The target is a bacterial phage tail protein, or possibly one domain of it. The binding site is a patch of beta strands bordered by loops and a short helical stretch.

Target sequence: MAAPDIVKGAYLDVLLGDGADPEVFTAICGLTARNLTEQVNTNDVFVPDCDDPELVPVRRLVPTGQQWDISGEGLLNLANRATVRAAKGVTKNYRFVIGRPAGSIVGAGYYEGPAMLTNLQIGGTAGNGEFATTNLTIASDGAWTWTDAA

The binder is a nanobody, numbered sequentially along its chain, that starts as: QVQLVETGGGLVQTGGSLRLSCKASGRTDKLSVMGWFRQAPGKERDFVAKIRWRDDSTTYADSVKGRFTISRDNASNMVYLLMNNLKPEDTAVYYCAASILDIKYPILERFYFYWGQGTQVTVSS

Here is the predicted structure of the unmutated complex.
């Protein structure tokens, strides 16, 4: 089996769109952890067998919805604070980029779709030389698509 | 599938000029930005210049502003880097790079998906 083809976390980026045509995206700088979660919500269904209704049913899954969620954690970047705060509660286009170092484009590309910044946290601890932090949650508000670089 | 091929590198004296060329071929309809990076021996690859495909707006690294000019030919999918007043510290392998991302500040290499093989530029004292 070939070695796994893996990339550093530094090649994951969260971008916020400005609504122009064509749209221009700006990276949300300062994030040190960036996560995308794709999720299919389901219901469990246990259907009795028509031929032998006393058989114990096994679980079947029925998809009920899809969502894409981005969570970001990092240092507070005052240069972009106003822009990020203005996006709170407003549906905007976001991208989650999977980049690659030079020499390969396999698997590189980005997810894109409408989403809303629903949670923005600013924190810090006094007296220890620590920098202020930020956390954000971006929830999809519509369908997201993948654009492949390859 | 985008392929980038650089040409025009070579040896030049301090104060001289070179013009690098980069030809993009393949599925170039999705490209949003092209640019140049360089890597000096023992150093990380650094941004040099980029040109935005839609409006030809340009961005330059501070170390090359006023000396280097990036341009392109829309008809041929060529991007050029005119390097004037070259200094020994400009010695590096120069890489053409391209991206499908239309990003406001695309100066980091991780935003560029397609890369050429590189061309050596050597500036002698």
């Amino acid at each position: 089996m070939a070695a796994p083809d893996i990339v550093k976390g530094a090649y994951l980026d969260v971008l916020l769109g400005d609504g122009a045509d064509p749209e221009v995206f700006t990276a949300i700088c300062g994030l040190t952890a960036r996560n995308l979660t794709e999720q299919v919500n389901t219901n469990d269904v246990f259907v009795p067998d028509c031929d032998d209704p006393e058989l114990v049913p096994v679980r079947r899954l029925v998809p009920t919805g899809q969502q894409w969620d981005i969570s970001g954690e990092g240092l507070l970047n005052l240069a972009n604070r106003a822009t990020v705060r203005a996006a709170k509660g407003v549906t905007k286009n976001y991208r989650f980029v999977i980049g690659r170092p030079a020499g390969s484009i396999v698997g590189a590309g980005y997810y894109e779709g409408p989403a809303m910044l629903t949670n923005l946290q600013i924190g810090g601890t006094a007296g220890n030389g620590e920098f202020a932090t930020t956390n954000l949650t971006i929830a999809s508000d519509g369908a997201w698509t993948w654009t492949d670089a390859a | 599938q985008v392929q980038l091929v650089e040409t025009g590198g070579g040896l030049v004296q301090t104060g001289g000029s070179l013009r690098l060329s980069c030809k993009a071929s393949g599925r170039t309809d999705k490209l949003s930005v092209m640019g140049w990076f360089r890597q000096a021996p023992g150093k990380e690859r650094d941004f040099v210049a980029k040109i935005r495909w839609r409006d030809d707006s340009t961005t330059y690294a501070d170390s090359v502003k006023g000396r280097f000019t990036i341009s392109r030919d829309n008809a041929s999918n060529m991007v050029y880097l005119l390097m004037n007043n070259l200094k020994p510290e400009d010695t590096a392998v120069y890489y053409c790079a391209a991206s499908i991302l239309d990003i406001k500040y695309p100066i980091l290499e991780r935003f560029y998906f397609y890369w050429g093989q590189g061309t050596q530029v050597t500036v002698s004292s």

Initially its CDR3 loop makes most of the contacts, pairing backbone to backbone with target Phe25 and resting against target Val97 and Tyr110. All structures and outcomes here are computed predictions, with no binding measurements behind them. Each trial mutates the best design so far and is compared with it.

## Trial 1: CDR3

Lysine in place of Ile100 and isoleucine in place of Arg110 make the nanobody less likely to bind, by the model. Ile100 lay against target Tyr110 and Ala149, and Arg110 formed a salt bridge with target Asp13. Losing either could matter, but the mutant has no reliable pose to inspect. The starting design stays.

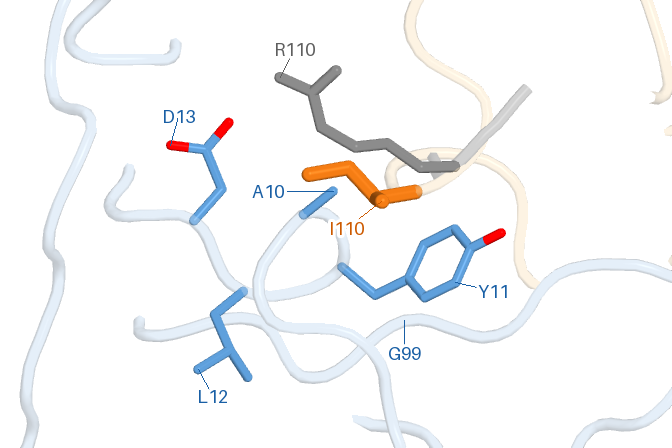
Isoleucine replaces Arg110 near target Tyr11 and Asp13, with the old side chain gray, the new one orange and target residues blue. Here and below, any dashes link polar atoms that lie close in one sampled model; the text goes by what most predictions agree on, which may be fewer bonds.

## Trial 2: CDR3

Arginine in place of Lys104, with tryptophan in place of Phe113, brings a predicted gain. Arg104 keeps the backbone pairing with target Phe25, adding contact with target Val24 and a salt bridge to target Asp18. The larger ring at 113 retains target Val97, Ala108, Gly109 and Ala149 and also reaches Gly99. Either could help, and both are carried forward.

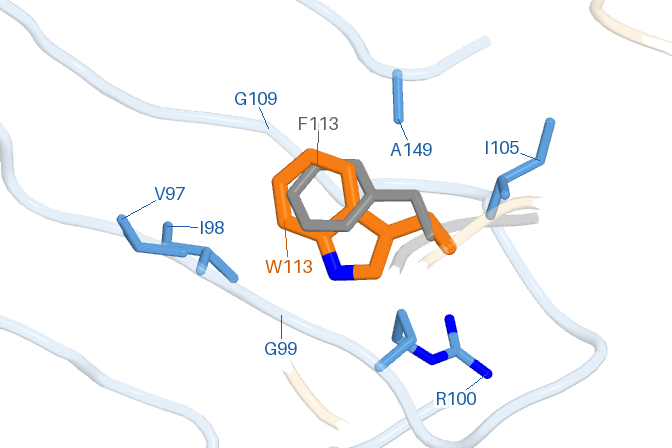
Tryptophan replaces Phe113 near target Val97, Gly99 and Ala149.

## Trial 3: CDR2 and CDR3

With asparagine in place of Arg52 and glutamine in place of Leu101, the modelled interface improves. Position 52 only grazes target Val24, before and after. Position 101 shifts from target Val97 and Tyr110 to Leu15, while binder Trp113 trades target Gly99 for Ile105. These contacts offer no clear explanation. Both mutations are kept.

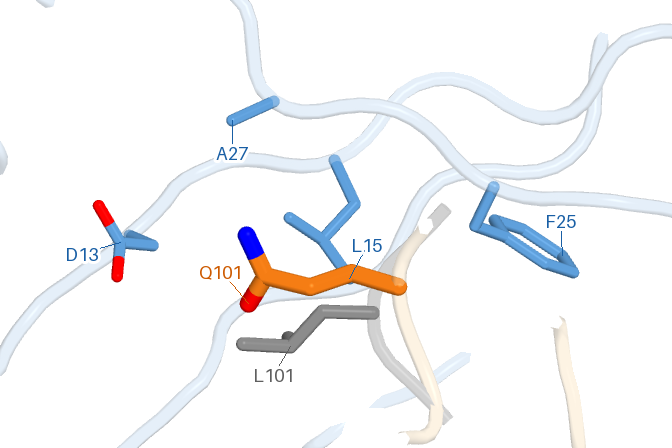
Glutamine replaces Leu101 near target Leu15 and Phe25, with the old binder overlaid on the new pose.

## Trial 4: CDR1 and CDR2

Serine in place of Lys30 and arginine in place of Trp53 are together predicted to be helpful. Lys30 formed a salt bridge with target Glu112 but sat near the positive target Arg95. Serine gives up the bridge and probably relieves repulsion, preserving the backbone hydrogen bond to Arg95. Arg53 settles against target Pro22, which tryptophan only brushed, and binder Arg27 gains a hydrogen bond to target Thr147. Both mutations stay.

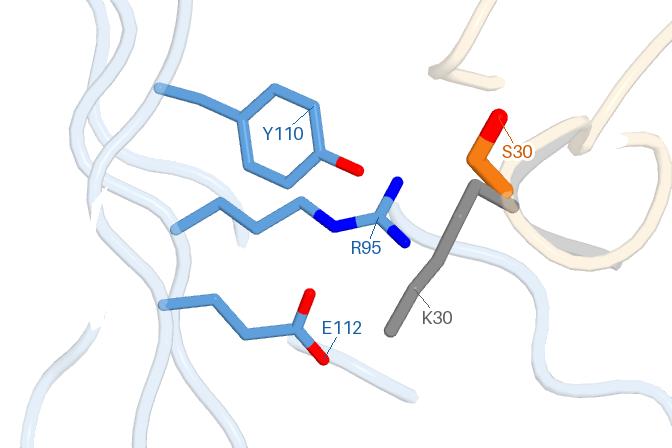
Serine replaces Lys30 near target Arg95 and Glu112.

## Trial 5: CDR2 and CDR3

Serine in place of Asn52 and leucine in place of Ile100 give a predicted loss. The shorter serine scarcely reaches target Val24, where asparagine now rests. Leucine keeps isoleucine's contacts with target Arg95 and Tyr110, so looser packing at 52 is a plausible cause, though not an isolated one. Neither mutation is kept.

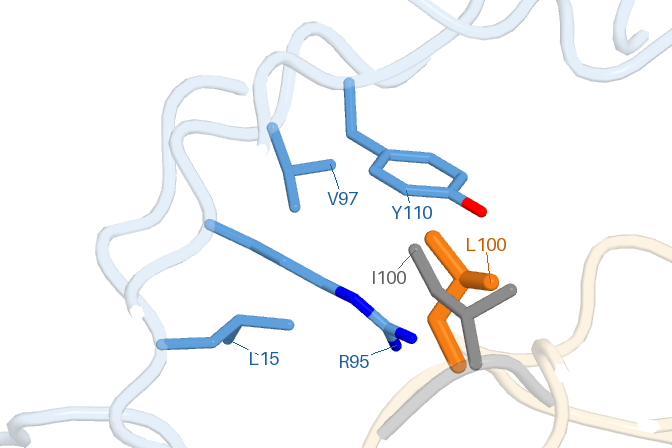
Leucine replaces Ile100 near target Arg95 and Tyr110.

## Trial 6: CDR1 and CDR2

With methionine in place of Ser32 and tryptophan in place of Arg54, the modelled interface deteriorates sharply. Ser32 hydrogen-bonded to the backbone of target Phe25; methionine merely leans on target Glu23 and Val24. Arg54, by now lying along target Ala20 and Val24 with a salt bridge to Asp18, gives way to a ring touching Pro22. Greasy bulk seems a poor substitute for these polar links, and the pair is dropped.

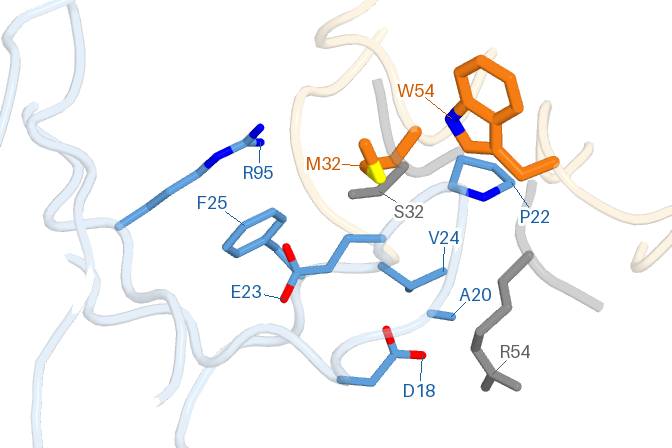
Methionine replaces Ser32 and tryptophan replaces Arg54 near target Asp18, Pro22, Val24 and Phe25.

## Trial 7: CDR3

Tyrosine in place of Trp113 and aspartate in place of Tyr114 make binding much less likely, by the model. Both original rings lay against target Ile105 and Ala149, and Tyr114 hydrogen-bonded to the latter's backbone. No dependable pose emerges, but a smaller ring and a negative charge probably suit this nonpolar patch badly. Both are discarded.

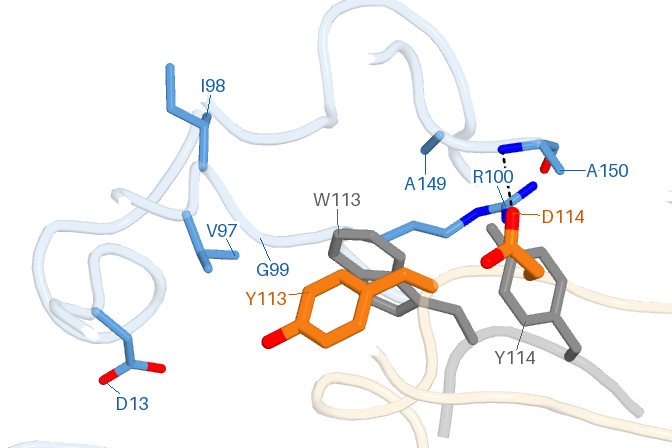
Tyrosine replaces Trp113 and aspartate replaces Tyr114 near target Val97 and Ala149.

## Trial 8: CDR2 and CDR3

Serine in place of Arg54, alongside glutamine in place of Ile100, produces a large predicted loss. Serine cannot form the salt bridge to target Asp18, and glutamine brings a polar amide where isoleucine met target Tyr110. The pose is too uncertain to show what happens, and neither is retained.

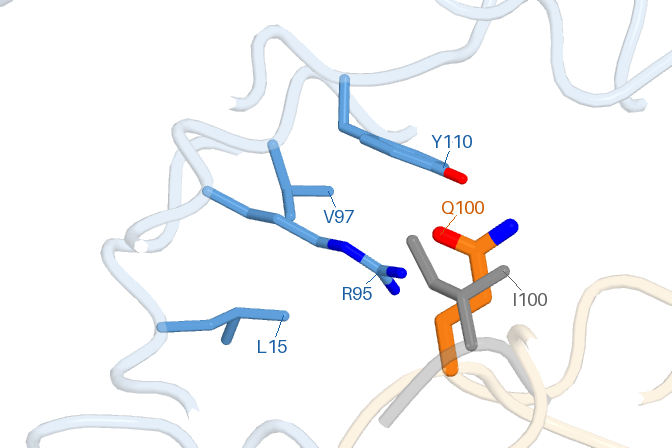
Glutamine replaces Ile100 near target Val97 and Tyr110.

## Trial 9: CDR3

Tyrosine in place of Gln101 and phenylalanine in place of Asp102 are predicted to be very harmful together. Tyrosine keeps target Leu15, adding contact with Phe25 and a hydrogen bond to Asp13. Position 102 still pairs with target Phe25 through its backbone. The contacts leave the loss unexplained, a reminder that extra contacts need not improve a design. The pair is dropped.

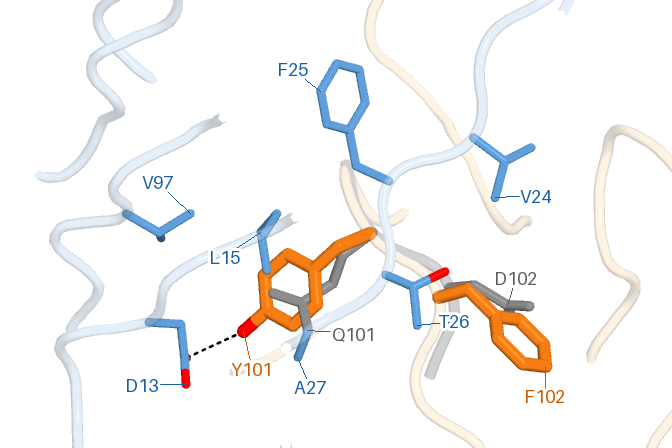
Tyrosine replaces Gln101 and phenylalanine replaces Asp102 near target Asp13, Leu15 and Phe25.

## Trial 10: CDR1 and CDR2

Asparagine in place of Ser32 and tyrosine in place of Arg54 lead to a steep predicted loss. Asparagine hydrogen-bonds to the backbones of target Glu23 and Phe25 but no longer rests on Val24. Tyrosine touches target Pro22 and Val24, without the salt bridge to Asp18. Since the bond to Phe25 survives, the missing bridge is a stronger suspect. Neither mutation stays.

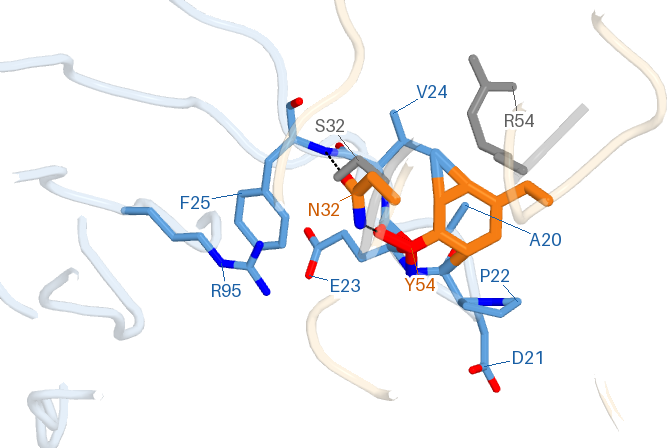
Asparagine replaces Ser32 and tyrosine replaces Arg54 near target Pro22, Glu23, Val24 and Phe25.

## Trial 11: CDR3

Given leucine in place of Ile100 and phenylalanine in place of Trp113, the modelled interface deteriorates greatly. Leucine adds contact with target Val97, but the smaller ring at 113 loses target Ile105 and Tyr110. Binder Tyr114 also loses target Ile105 and its hydrogen bond to Ala149, suggesting that tryptophan helps seat its neighbor. Both are set aside.

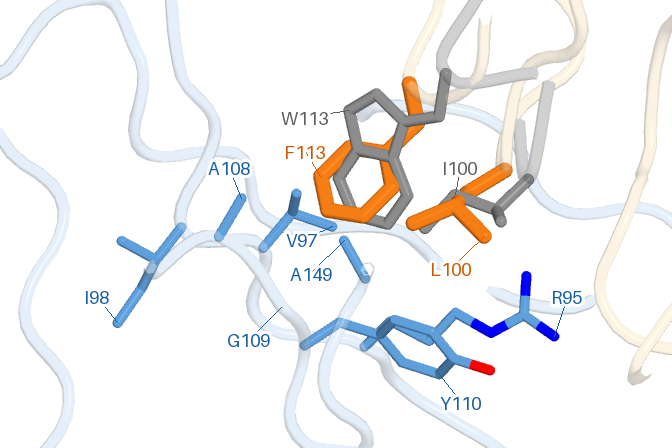
Leucine replaces Ile100 and phenylalanine replaces Trp113 near target Val97, Tyr110 and Ala149.

## Trial 12: CDR1 and CDR3

Alanine in place of Ser30 and methionine in place of Ile100 leave the nanobody less likely to bind, by the model. Both keep their backbone hydrogen bonds to target Arg95, and methionine still touches target Tyr110. Binder Arg27 loses its bond to target Thr147, but the local contacts explain little. Neither is kept.

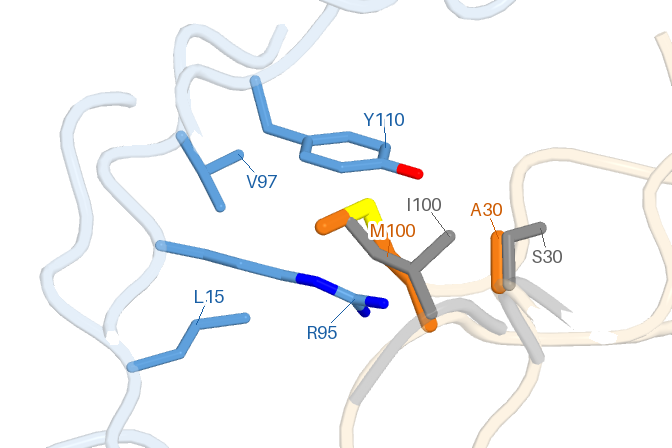
Alanine replaces Ser30 and methionine replaces Ile100 near target Arg95 and Tyr110.

## Trial 13: CDR1 and CDR3

Lysine in place of Ser30 and phenylalanine in place of Trp113, both starting residues, cause a large predicted loss. Lysine regains the salt bridge to target Glu112 but again brings positive charge near target Arg95. Phenylalanine loses target Ile105, Ala108 and Tyr110. Repulsion and reduced packing may both contribute, and the reversions are discarded.

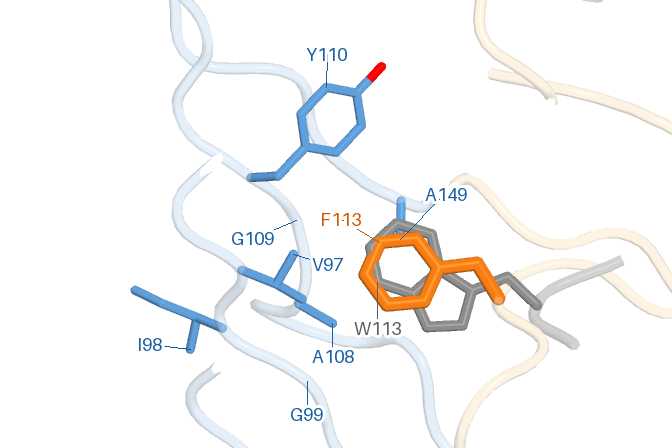
Phenylalanine replaces Trp113 near target Val97, Ala108 and Tyr110.

## Trial 14: CDR1 and CDR2

Serine in place of Asp29 and glycine in place of Asp56 yield a predicted gain. Neither aspartate had a lasting target contact. Ser29 only brushes target Arg95, Gly56 stays clear, and binder Arg27 now also rests against target Thr147. The benefit may be indirect, through loop shape or reduced negative charge facing an acidic target. Both are carried forward.

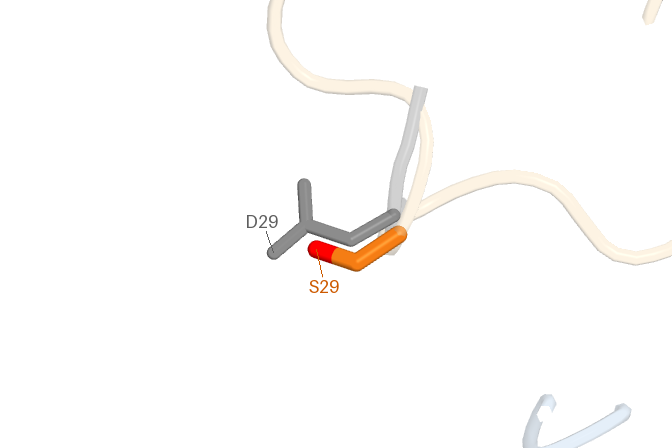
Serine replaces Asp29, with no target residue close enough to be drawn.

## Trial 15: CDR1 and CDR3

Lysine in place of Ser30, with proline in place of Gln101, is predicted to be very harmful. No trustworthy pose results. Lysine may again repel target Arg95, while proline, replacing a residue that touched target Leu15, could distort the backbone beside binder Asp102 and its pairing with target Phe25. Both are dropped.

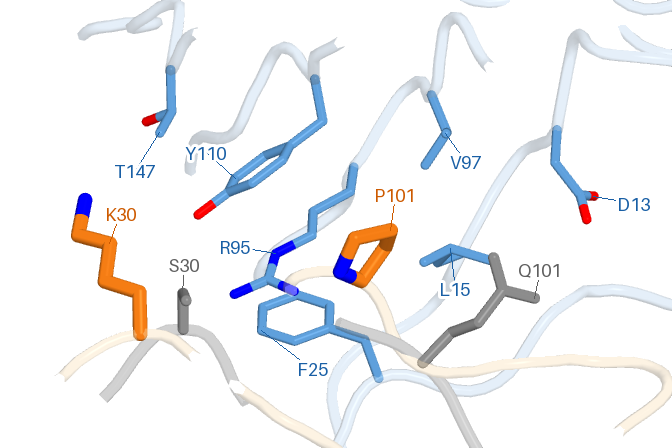
Lysine replaces Ser30 and proline replaces Gln101 near target Leu15, Phe25 and Arg95.

## Trial 16: CDR2

With tryptophan in place of Arg53 and glutamine in place of Arg54, the modelled interface deteriorates markedly. Tryptophan rests on target Pro22, which Arg53 was by now only grazing. Glutamine retains target Ala20 but loses Val24 and the salt bridge to Asp18, suggesting that a neutral polar side chain cannot stand in for arginine. Both arginines stay.

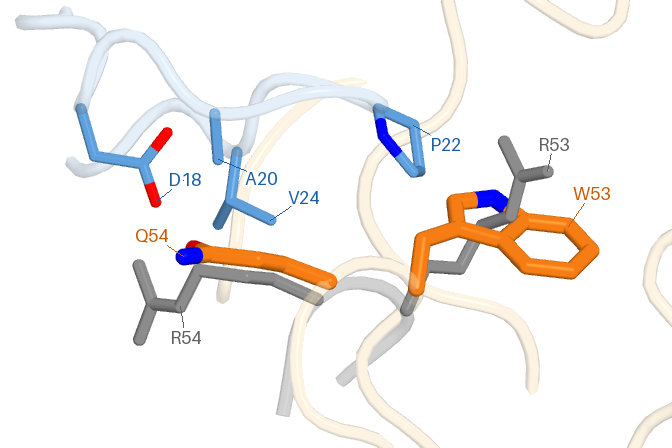
Tryptophan replaces Arg53 and glutamine replaces Arg54 near target Asp18, Ala20, Pro22 and Val24.

## Trial 17: CDR1 and CDR2

Tyrosine in place of Ser32 and methionine in place of Arg53 make binding far less likely, by the model. The mutant cannot be placed with confidence. Arg53 had little contact to lose, whereas Ser32 fitted against target Val24 and the Phe25 backbone, where a ring may be too bulky. Neither is kept.

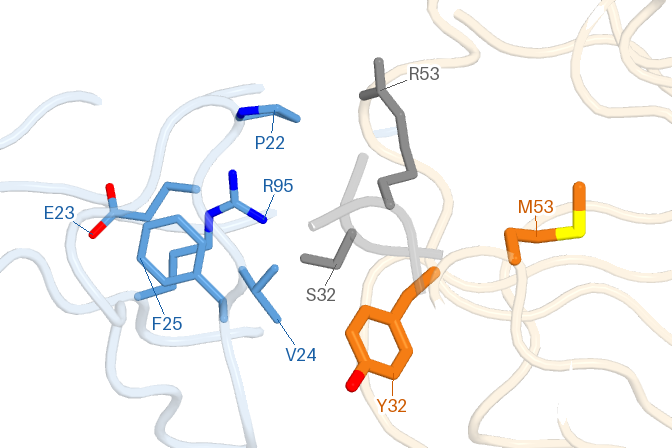
Tyrosine replaces Ser32 and methionine replaces Arg53 near target Pro22, Val24 and Phe25.

## What the target wants

The best design overall comes from trial 14 and carries Ser29, Ser30, Asn52, Arg53, Gly56, Gln101, Arg104 and Trp113. It has a confidently modelled interface and is predicted to be far more likely to bind than the start.

Final sequence: QVQLVETGGGLVQTGGSLRLSCKASGRTSSLSVMGWFRQAPGKERDFVAKINRRDGSTTYADSVKGRFTISRDNASNMVYLLMNNLKPEDTAVYYCAASIQDIRYPILERFYWYWGQGTQVTVSS

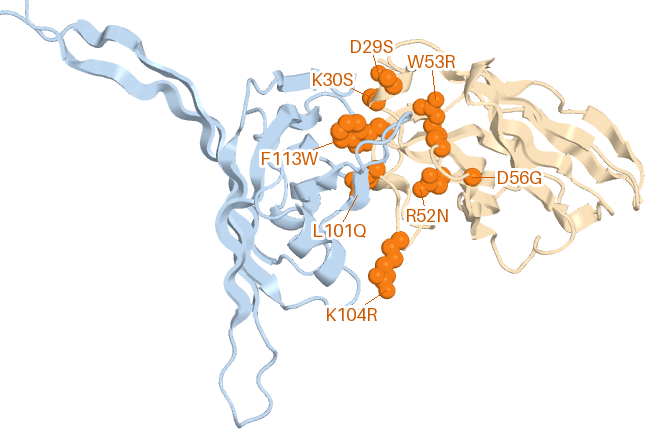
The final complex shows the target in pale blue, the binder in pale orange and the side chains changed from the start as orange spheres.

Because mutations came in pairs, preferences at single positions are inferences. In CDR3, the predictions favor large aromatics, Trp113 and Tyr114, over the nonpolar patch around target Val97, Ile105 and Ala149. They also favor branched, hydrophobic Ile100 against target Tyr110, Gln101 beside target Leu15, and Asp102 pairing its backbone with target Phe25.

In the other loops, they favor the long, positive Arg54 reaching target Asp18, and Asn52 against target Val24. Small, polar serines suit position 30, near target Arg95, and position 32, by the target's Phe25 backbone.

The predictions argue against positive charge at 30, larger residues at 32, neutral residues at 54, smaller rings at 113, and proline at 101 or added aromatic bulk at 101 and 102.